# Designing a minibinder against D,D-heptose 1,7-bisphosphate phosphatase

The target is the bacterial enzyme D,D-heptose 1,7-bisphosphate phosphatase.

Target sequence: MTSQRPALFLDRDGVINVDKGYVSQVADFEWIEGAAKTIAAFKARGWFVFVVTNQSGIARDYYSEHDMHTLHEWMQERLAEQGAAIDRIYYCPYHDEGENPRYRRDSFDRKPKPGMLLKAMADFPVKRESSFLIGDKQTDIDAAKAAGVAGFLFNGGDLFQFAEWTLAGFEEGNRG

Starting binder, 77 residues: QYYFEAKKFSEEEIEEFLKVLKELTESGLSGAEIYAELRKRYPNFQELFNIFPQLDKESQSILFKAMQAYREELRKQ

Predicted complex (target, then binder):
């Protein structure tokens, strides 16, 4: 049995990249300040780092799963160059009001439901009580709560400053 | 879990905090001393932790740098 490790769960849009609505192409992908530095710092501490992202643009026929995977491969390559490779990206392409019938459903993986977080913790030996999520929407926080993971709301600015502040406070709160 | 949503501070509470932060930054204190004083004035760390996301970007940067300096000083002890 491998030792459990804490995990940082990150939303993609509004946390790693600027949320421009349905970002699916490299040309539209603008990094949030501090994103790579955050991932590198947590990886250096021995944390898992996961992405958990709703990608309902696929259900809406704005882009394909292939488009999304191509973007994520590029993103991972850029991150890997900085020691910041994400351990796994989890996504939900479904939406119950989606235009594409293949992806029209009410999925347990779609935040605020906890499916993607629960899958990450089943796939990896995550120390859940020492883990937390950073998201930019209440639906992210609700997904974390439903998965038994602390969630923290990022309102823009430098992600590294926010994440390091959050980690310090989270560790302080857990110690009592 | 411990919390999933930051406490909402009133505009008056935020303005009061910002006045304290400005006073400390203008006093000639080091970053570590600023953060140590904030810990004394806000002994319930939850308040200090929860107000951060409601601050503007400049104030967040000042507070973050103060915290980093304080933690670095602790490592030297």
């Amino acid at each position: 049995m491998t030792s459990q490790r804490p995990a940082l769960f990150l939303d993609r849009d509004g946390v790693i990249n600027v949320d421009k609505g349905y970002v699916s192409q490299v040309a539209d992908f603008e990094w949030i300040e501090g994103a790579a530095k955050t991932i590198a710092a947590f990886k250096a501490r021995g944390w898992f780092v996961f992405v958990v992202t709703n990608q309902s643009g696929i259900a809406r026929d704005y882009y394909s799963e292939h488009d999304m995977h191509t973007l994520h491969e590029w993103m991972q390559e850029r991150l890997a160059e900085q020691g910041a490779a994400i351990d796994r990206i989890y996504y939900c392409p479904y939406h119950d009001e989606g235009e594409n019938p293949r992806y029209r459903r009410d999925s347990f993986d779609r935040k605020p439901k906890p499916g993607m977080l629960l899958k990450a913790m089943a796939d990896f030996p995550v120390k859940r009580e020492s883990s937390f999520l950073i998201g930019d929407k209440q639906t992210d926080i609700d997904a974390a709560k439903a998965a038994g993971v602390a969630g923290f709301l990022f309102n823009g600015g430098d992600l590294f400053q926010f994440a390091e502040w959050t980690l310090a406070g989270f560790e302080e709160g857990n110690r009592g | 879990q411990y919390y999933f949503e930051a406490k909402k501070f009133s505009e008056e509470e935020i303005e009061e905090f910002l006045k304290v932060l400005k006073e400390l930054t203008e006093s000639g204190l080091s970053g570590a001393e600023i953060y140590a004083e904030l810990r004394k004035r806000y002994p319930n760390f939850q308040e200090l932790f929860n107000i951060f996301p409601q601050l503007d970007k400049e104030s967040q940067s000042i507070l973050f740098k103060a915290m980093q300096a304080y933690r670095e000083e602790l490592r030297k002890q």

The site centres on a target helix bearing Q161, F162, W165, G169 and E172, beside a strand bearing F152. All structures and outcomes here are computed, with no experimental check. Each candidate is made from the parent, the best design so far, and its replacements carry forward only if it improves on that parent.

## Candidate 1

Problem: How does the Y3→K, F49→V, F52→M variant bind compared with the parent?

Solution: It is predicted to bind more weakly. The parent's F49 covers target F152, W165, T166 and G169, its F52 meets target F162 and W165, and its Y3 grazes target A150. The variant cannot be placed reliably, perhaps because it offers less hydrophobic surface.

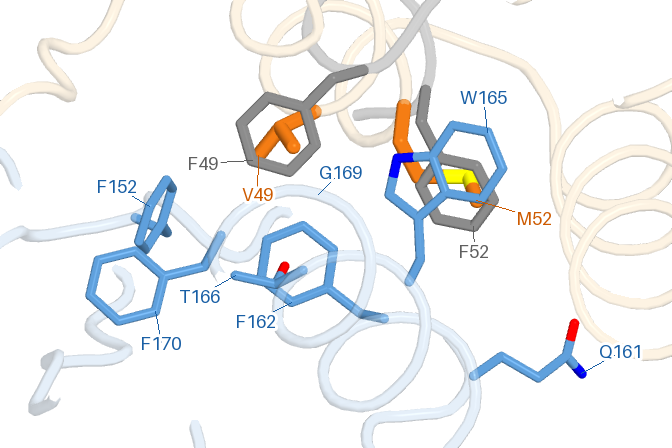
F49→V and F52→M near target F152, F162 and W165, with old side chains gray, new ones orange and target residues blue. In every panel, a dashed line is a polar contact in that particular model; the text goes by what most predictions agree on, which may be fewer bonds.

## Candidate 2

Problem: Do F52→V and K57→T damage binding?

Solution: They do; predicted binding suffers badly, and no dependable binding mode emerges. Valine probably cannot match binder F52's reach toward the target's aromatic rings, while neutral threonine cannot reproduce binder K57's salt bridge to target E33.

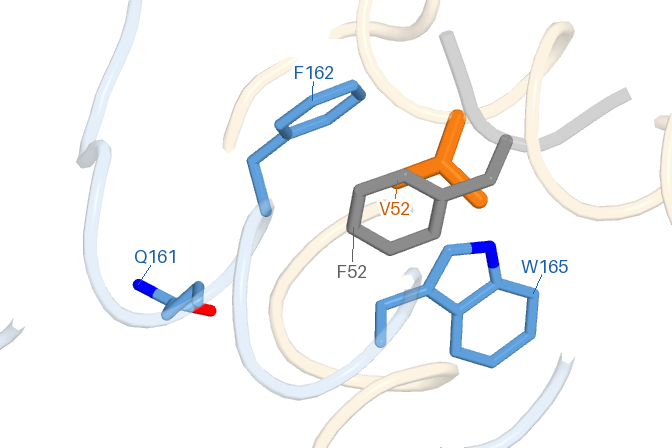
F52→V near target Q161, F162 and W165.

## Candidate 3

Problem: Do Y35→F and F64→L leave affinity intact?

Solution: Yes, predicted affinity is about the same. In binder helix 2, F35 still rests on target W165, suggesting the hydroxyl is dispensable. In helix 4, L64 keeps target Q161 and E164 and adds W165. Elsewhere, binder L48 loses target W165, and binder P53 loses its backbone hydrogen bond to target N155.

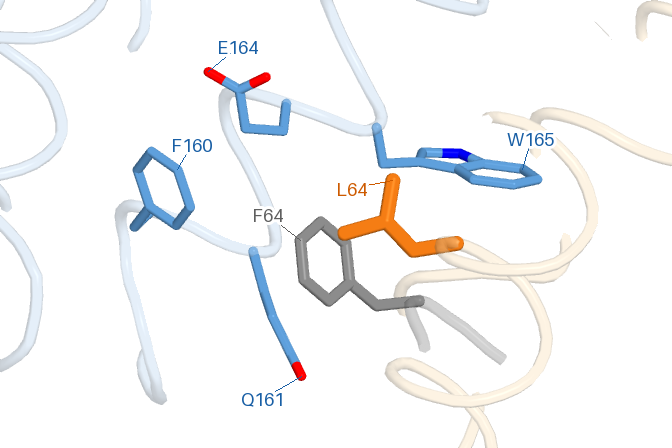
F64→L near target Q161, E164 and W165.

## Candidate 4

Problem: How would binding shift with F49→A and F64→L?

Solution: It is expected to weaken sharply, leaving the binder's placement uncertain. Since F64→L is tolerated in candidate 3, suspicion falls on alanine, which seems too small to cover the target surface around F152 and G169.

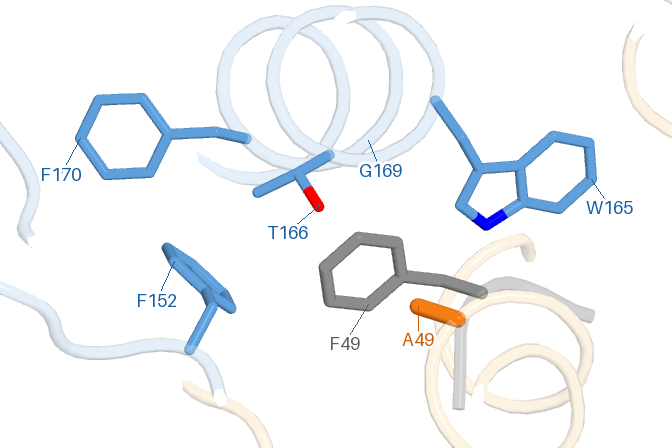
F49→A overlaid on the parent's pose, near target F152, W165 and G169.

## Candidate 5

Problem: Do F45→K and K57→Y improve on the parent?

Solution: No, predicted binding declines steeply, with no convincing complex. Lysine replaces a helix 3 ring lying against target G169 and E172, and tyrosine removes the charge paired with target E33. Either could be responsible.

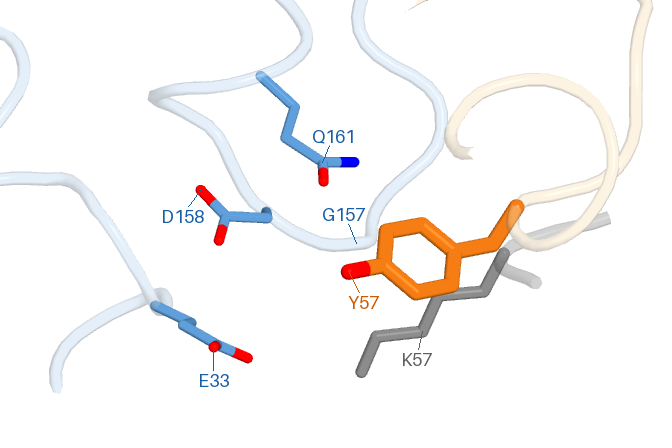
K57→Y near target E33, G157 and D158.

## Candidate 6

Problem: How does predicted affinity change with F52→Y, P53→D and L63→F?

Solution: It falls, and the docking becomes uncertain. The parent's F52 and P53 touch target F162, and its L63 touches target W165. Added polarity or bulk may suit this hydrophobic patch poorly.

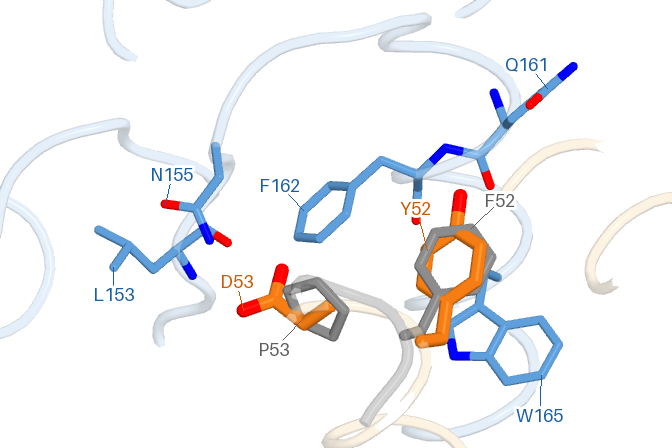
F52→Y and P53→D overlaid on the parent's pose, near target N155, F162 and W165.

## Candidate 7

Problem: How does the F45→Y, L48→H, F52→L variant compare with the parent?

Solution: It is predicted to bind far more weakly, without a reliable orientation. All three replacements alter binder helix 3. Polar histidine and smaller leucine may cover target W165 less well than the parent's L48 and F52, though the effects cannot be separated.

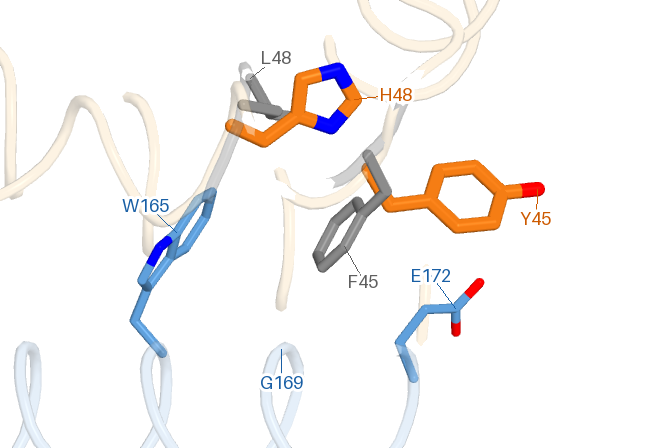
F45→Y and L48→H overlaid on the parent's pose, near target W165, G169 and E172.

## Candidate 8

Problem: Do F4→Y and R39→K harm binding?

Solution: They don't; predicted binding is stable. Binder K39 stays positive and preserves the salt bridge to target E172. Binder Y4 only brushes target I141, G151 and F152, much as phenylalanine brushes G151.

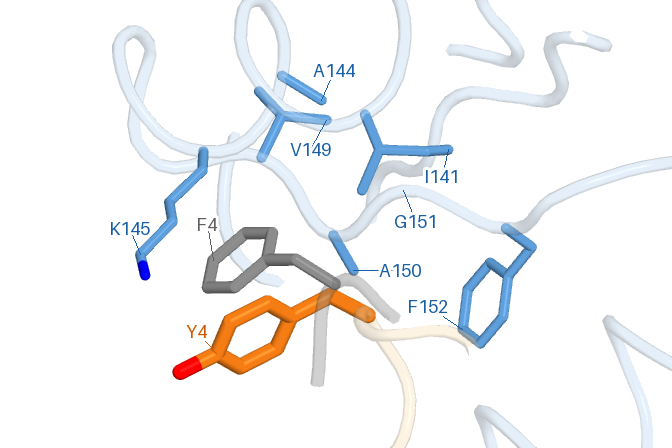
F4→Y near target I141, G151 and F152.

## Candidate 9

Problem: Do A6→Q and K57→R leave affinity unchanged?

Solution: No, predicted affinity increases, making this the parent. Binder R57 retains the salt bridge to target E33, and loop residue Q6 lightly reaches target F152 and L153, where alanine makes no lasting contact. Binder F52 also gains target Q161. Either longer side chain may help.

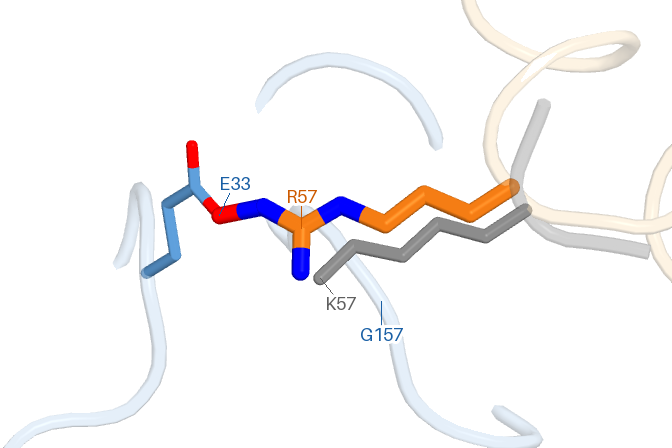
K57→R near target E33 and G157.

## Candidate 10

Problem: How would binding shift with F4→P, F49→M and S61→T?

Solution: It is expected to strengthen, and all three carry forward. Binder position 4 moves from target K145 to F152, and binder T61 turns a glancing contact with target Q161 into a hydrogen bond. Binder M49 keeps target F152 and G169 but loses W165 and T166, so a long, flexible hydrophobe apparently suffices.

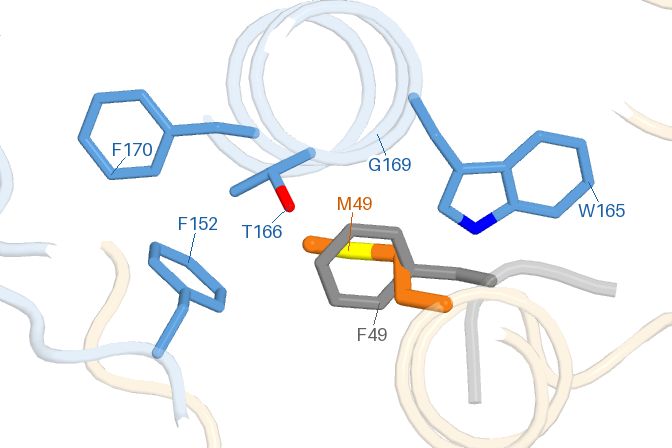
F49→M near target F152, W165 and G169.

## Candidate 11

Problem: Do Q1→N and Y3→N improve binding?

Solution: No, predicted binding declines. The parent's Y3 lies along target G148, V149 and A150, whereas asparagine merely skims G151. Binder position 1 also loses its faint touch on target G148. Losing the broad ring is the likelier cause.

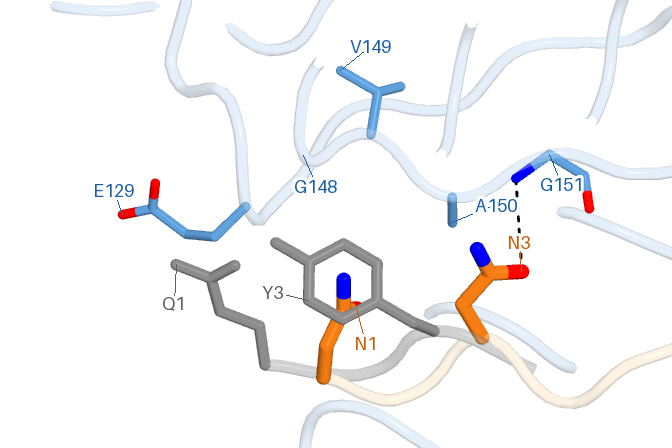
Y3→N and Q1→N near target E129, G148, V149 and A150.

## Candidate 12

Problem: What happens to predicted affinity with R39→Q, R57→G and M67→I?

Solution: It falls sharply, and no trustworthy complex emerges. The binder loses the charges that pair with target E172 and E33. Branched isoleucine may also fit target W165 and A168 less well than methionine.

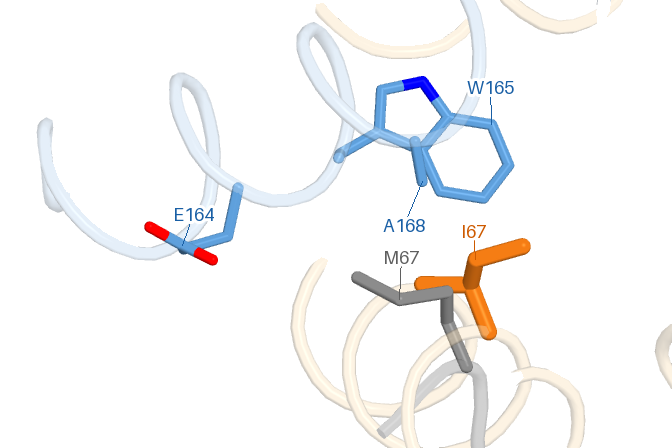
M67→I near target E164, W165 and A168.

## Candidate 13

Problem: How does the Y2→Q, F52→G variant bind relative to the parent?

Solution: It is predicted to bind much more weakly, with no clear placement. The parent's Y2 rests on target F170, and its F52 on target Q161, F162 and W165. Removing both rings probably sacrifices substantial hydrophobic packing.

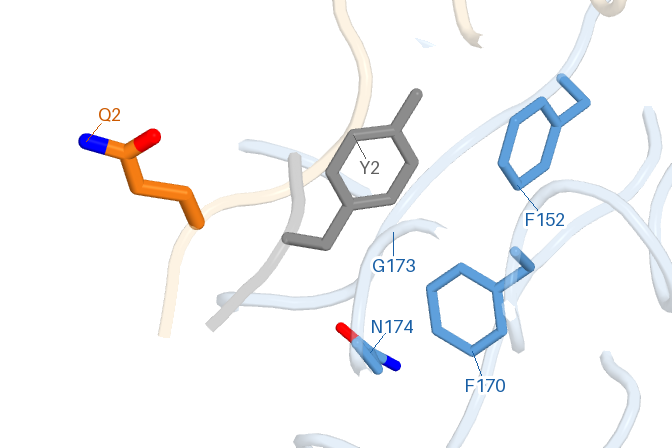
Y2→Q overlaid on the parent's pose, near target F170, G173 and N174.

## Candidate 14

Problem: Do Y2→F and F45→P damage binding?

Solution: They don't; predicted binding improves, and both are kept. Binder F2 retains target F170, adding G173 and a backbone hydrogen bond to N174, perhaps settling more easily without the hydroxyl. Binder P45 keeps target E172 but loses G169, while binder L48 gains a backbone hydrogen bond to target W165.

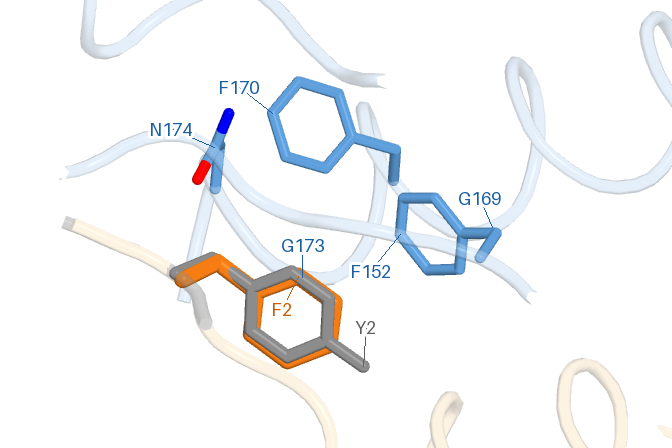
Y2→F near target F170, G173 and N174.

## Candidate 15

Problem: Do L63→M and M67→L leave affinity unchanged?

Solution: No, predicted affinity increases, giving a new parent. Both helix 4 positions still touch target W165, and binder L67 keeps target A168 while losing E164. These contacts do not explain the gain.

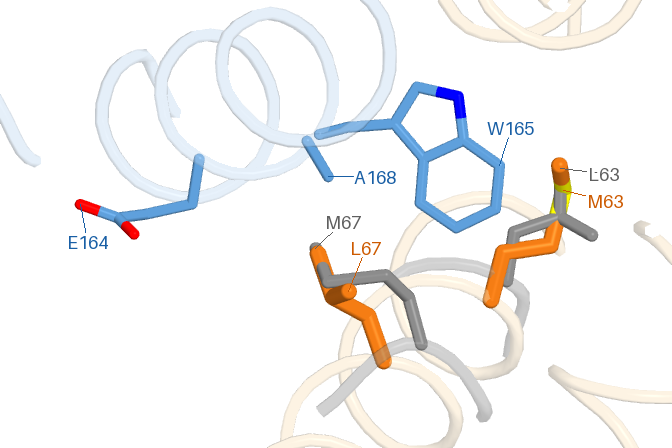
M67→L and L63→M near target E164, W165 and A168.

## Candidate 16

Problem: How would binding shift with M63→L and Q68→E?

Solution: It is expected to stay about level. Leucine touches target W165 as methionine does, and binder position 68 has no persistent contact either way. This hints that M67→L matters more in candidate 15.

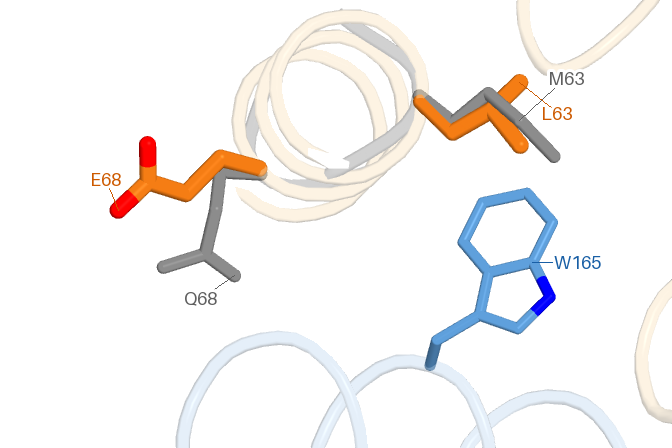
M63→L and Q68→E with target W165.

## Candidate 17

Problem: Do Q1→N and K65→D improve on the parent?

Solution: No, predicted binding is on a par. Binder position 1 trades packing against target E129 for a light touch on G148. Binder position 65 stays off the interface, which may explain why reversing its charge is tolerated.

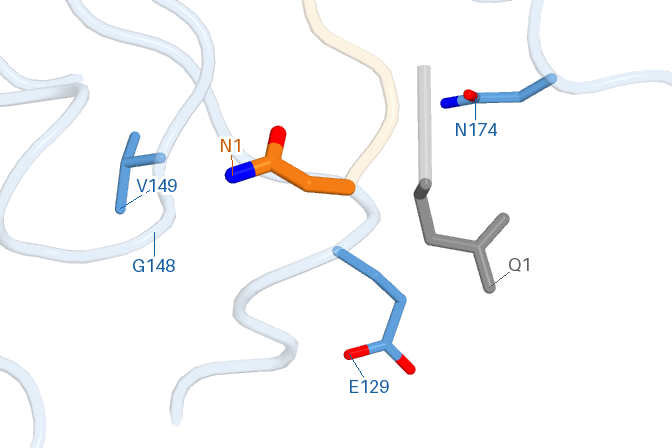
Q1→N near target E129 and G148.

## What does this target want from a binder?

Candidate 15 is the best design, with a confidently modelled interface and far better predicted binding than the start. It carries Y2→F, F4→P, A6→Q, F45→P, F49→M, K57→R, S61→T, L63→M and M67→L.

Final sequence: QFYPEQKKFSEEEIEEFLKVLKELTESGLSGAEIYAELRKRYPNPQELMNIFPQLDRESQTIMFKALQAYREELRKQ

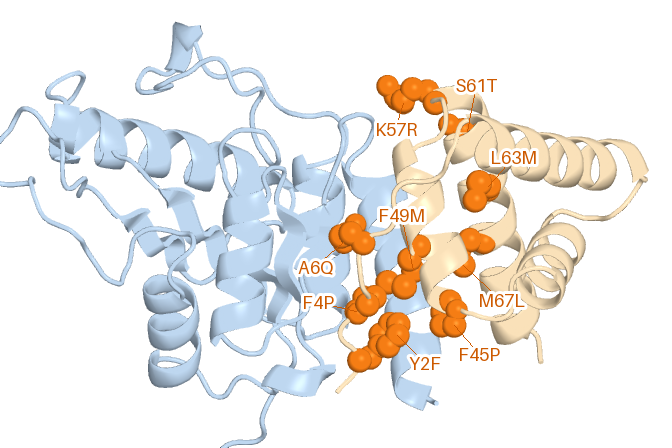
The final complex, with the target pale blue, the binder pale orange and side chains that differ from the start as orange spheres.

The predictions favor surrounding target W165 with hydrophobic side chains, here binder Y35, L48, F52, M63 and L67. They favor phenylalanine at binder position 52 and a long hydrophobe at 49. Rings at binder positions 2 and 3 extend the interface over target F170 and G148 to A150, while proline serves at 4 and 45.

Around this core, the favored design has positive charges at 39 and 57 for target E172 and E33, and threonine at 61 to hydrogen-bond with target Q161. Because the replacements come in groups, individual preferences remain inferences, but the predictions argue against shrinking binder position 52, putting short side chains at 3 or 49, and neutralizing 57.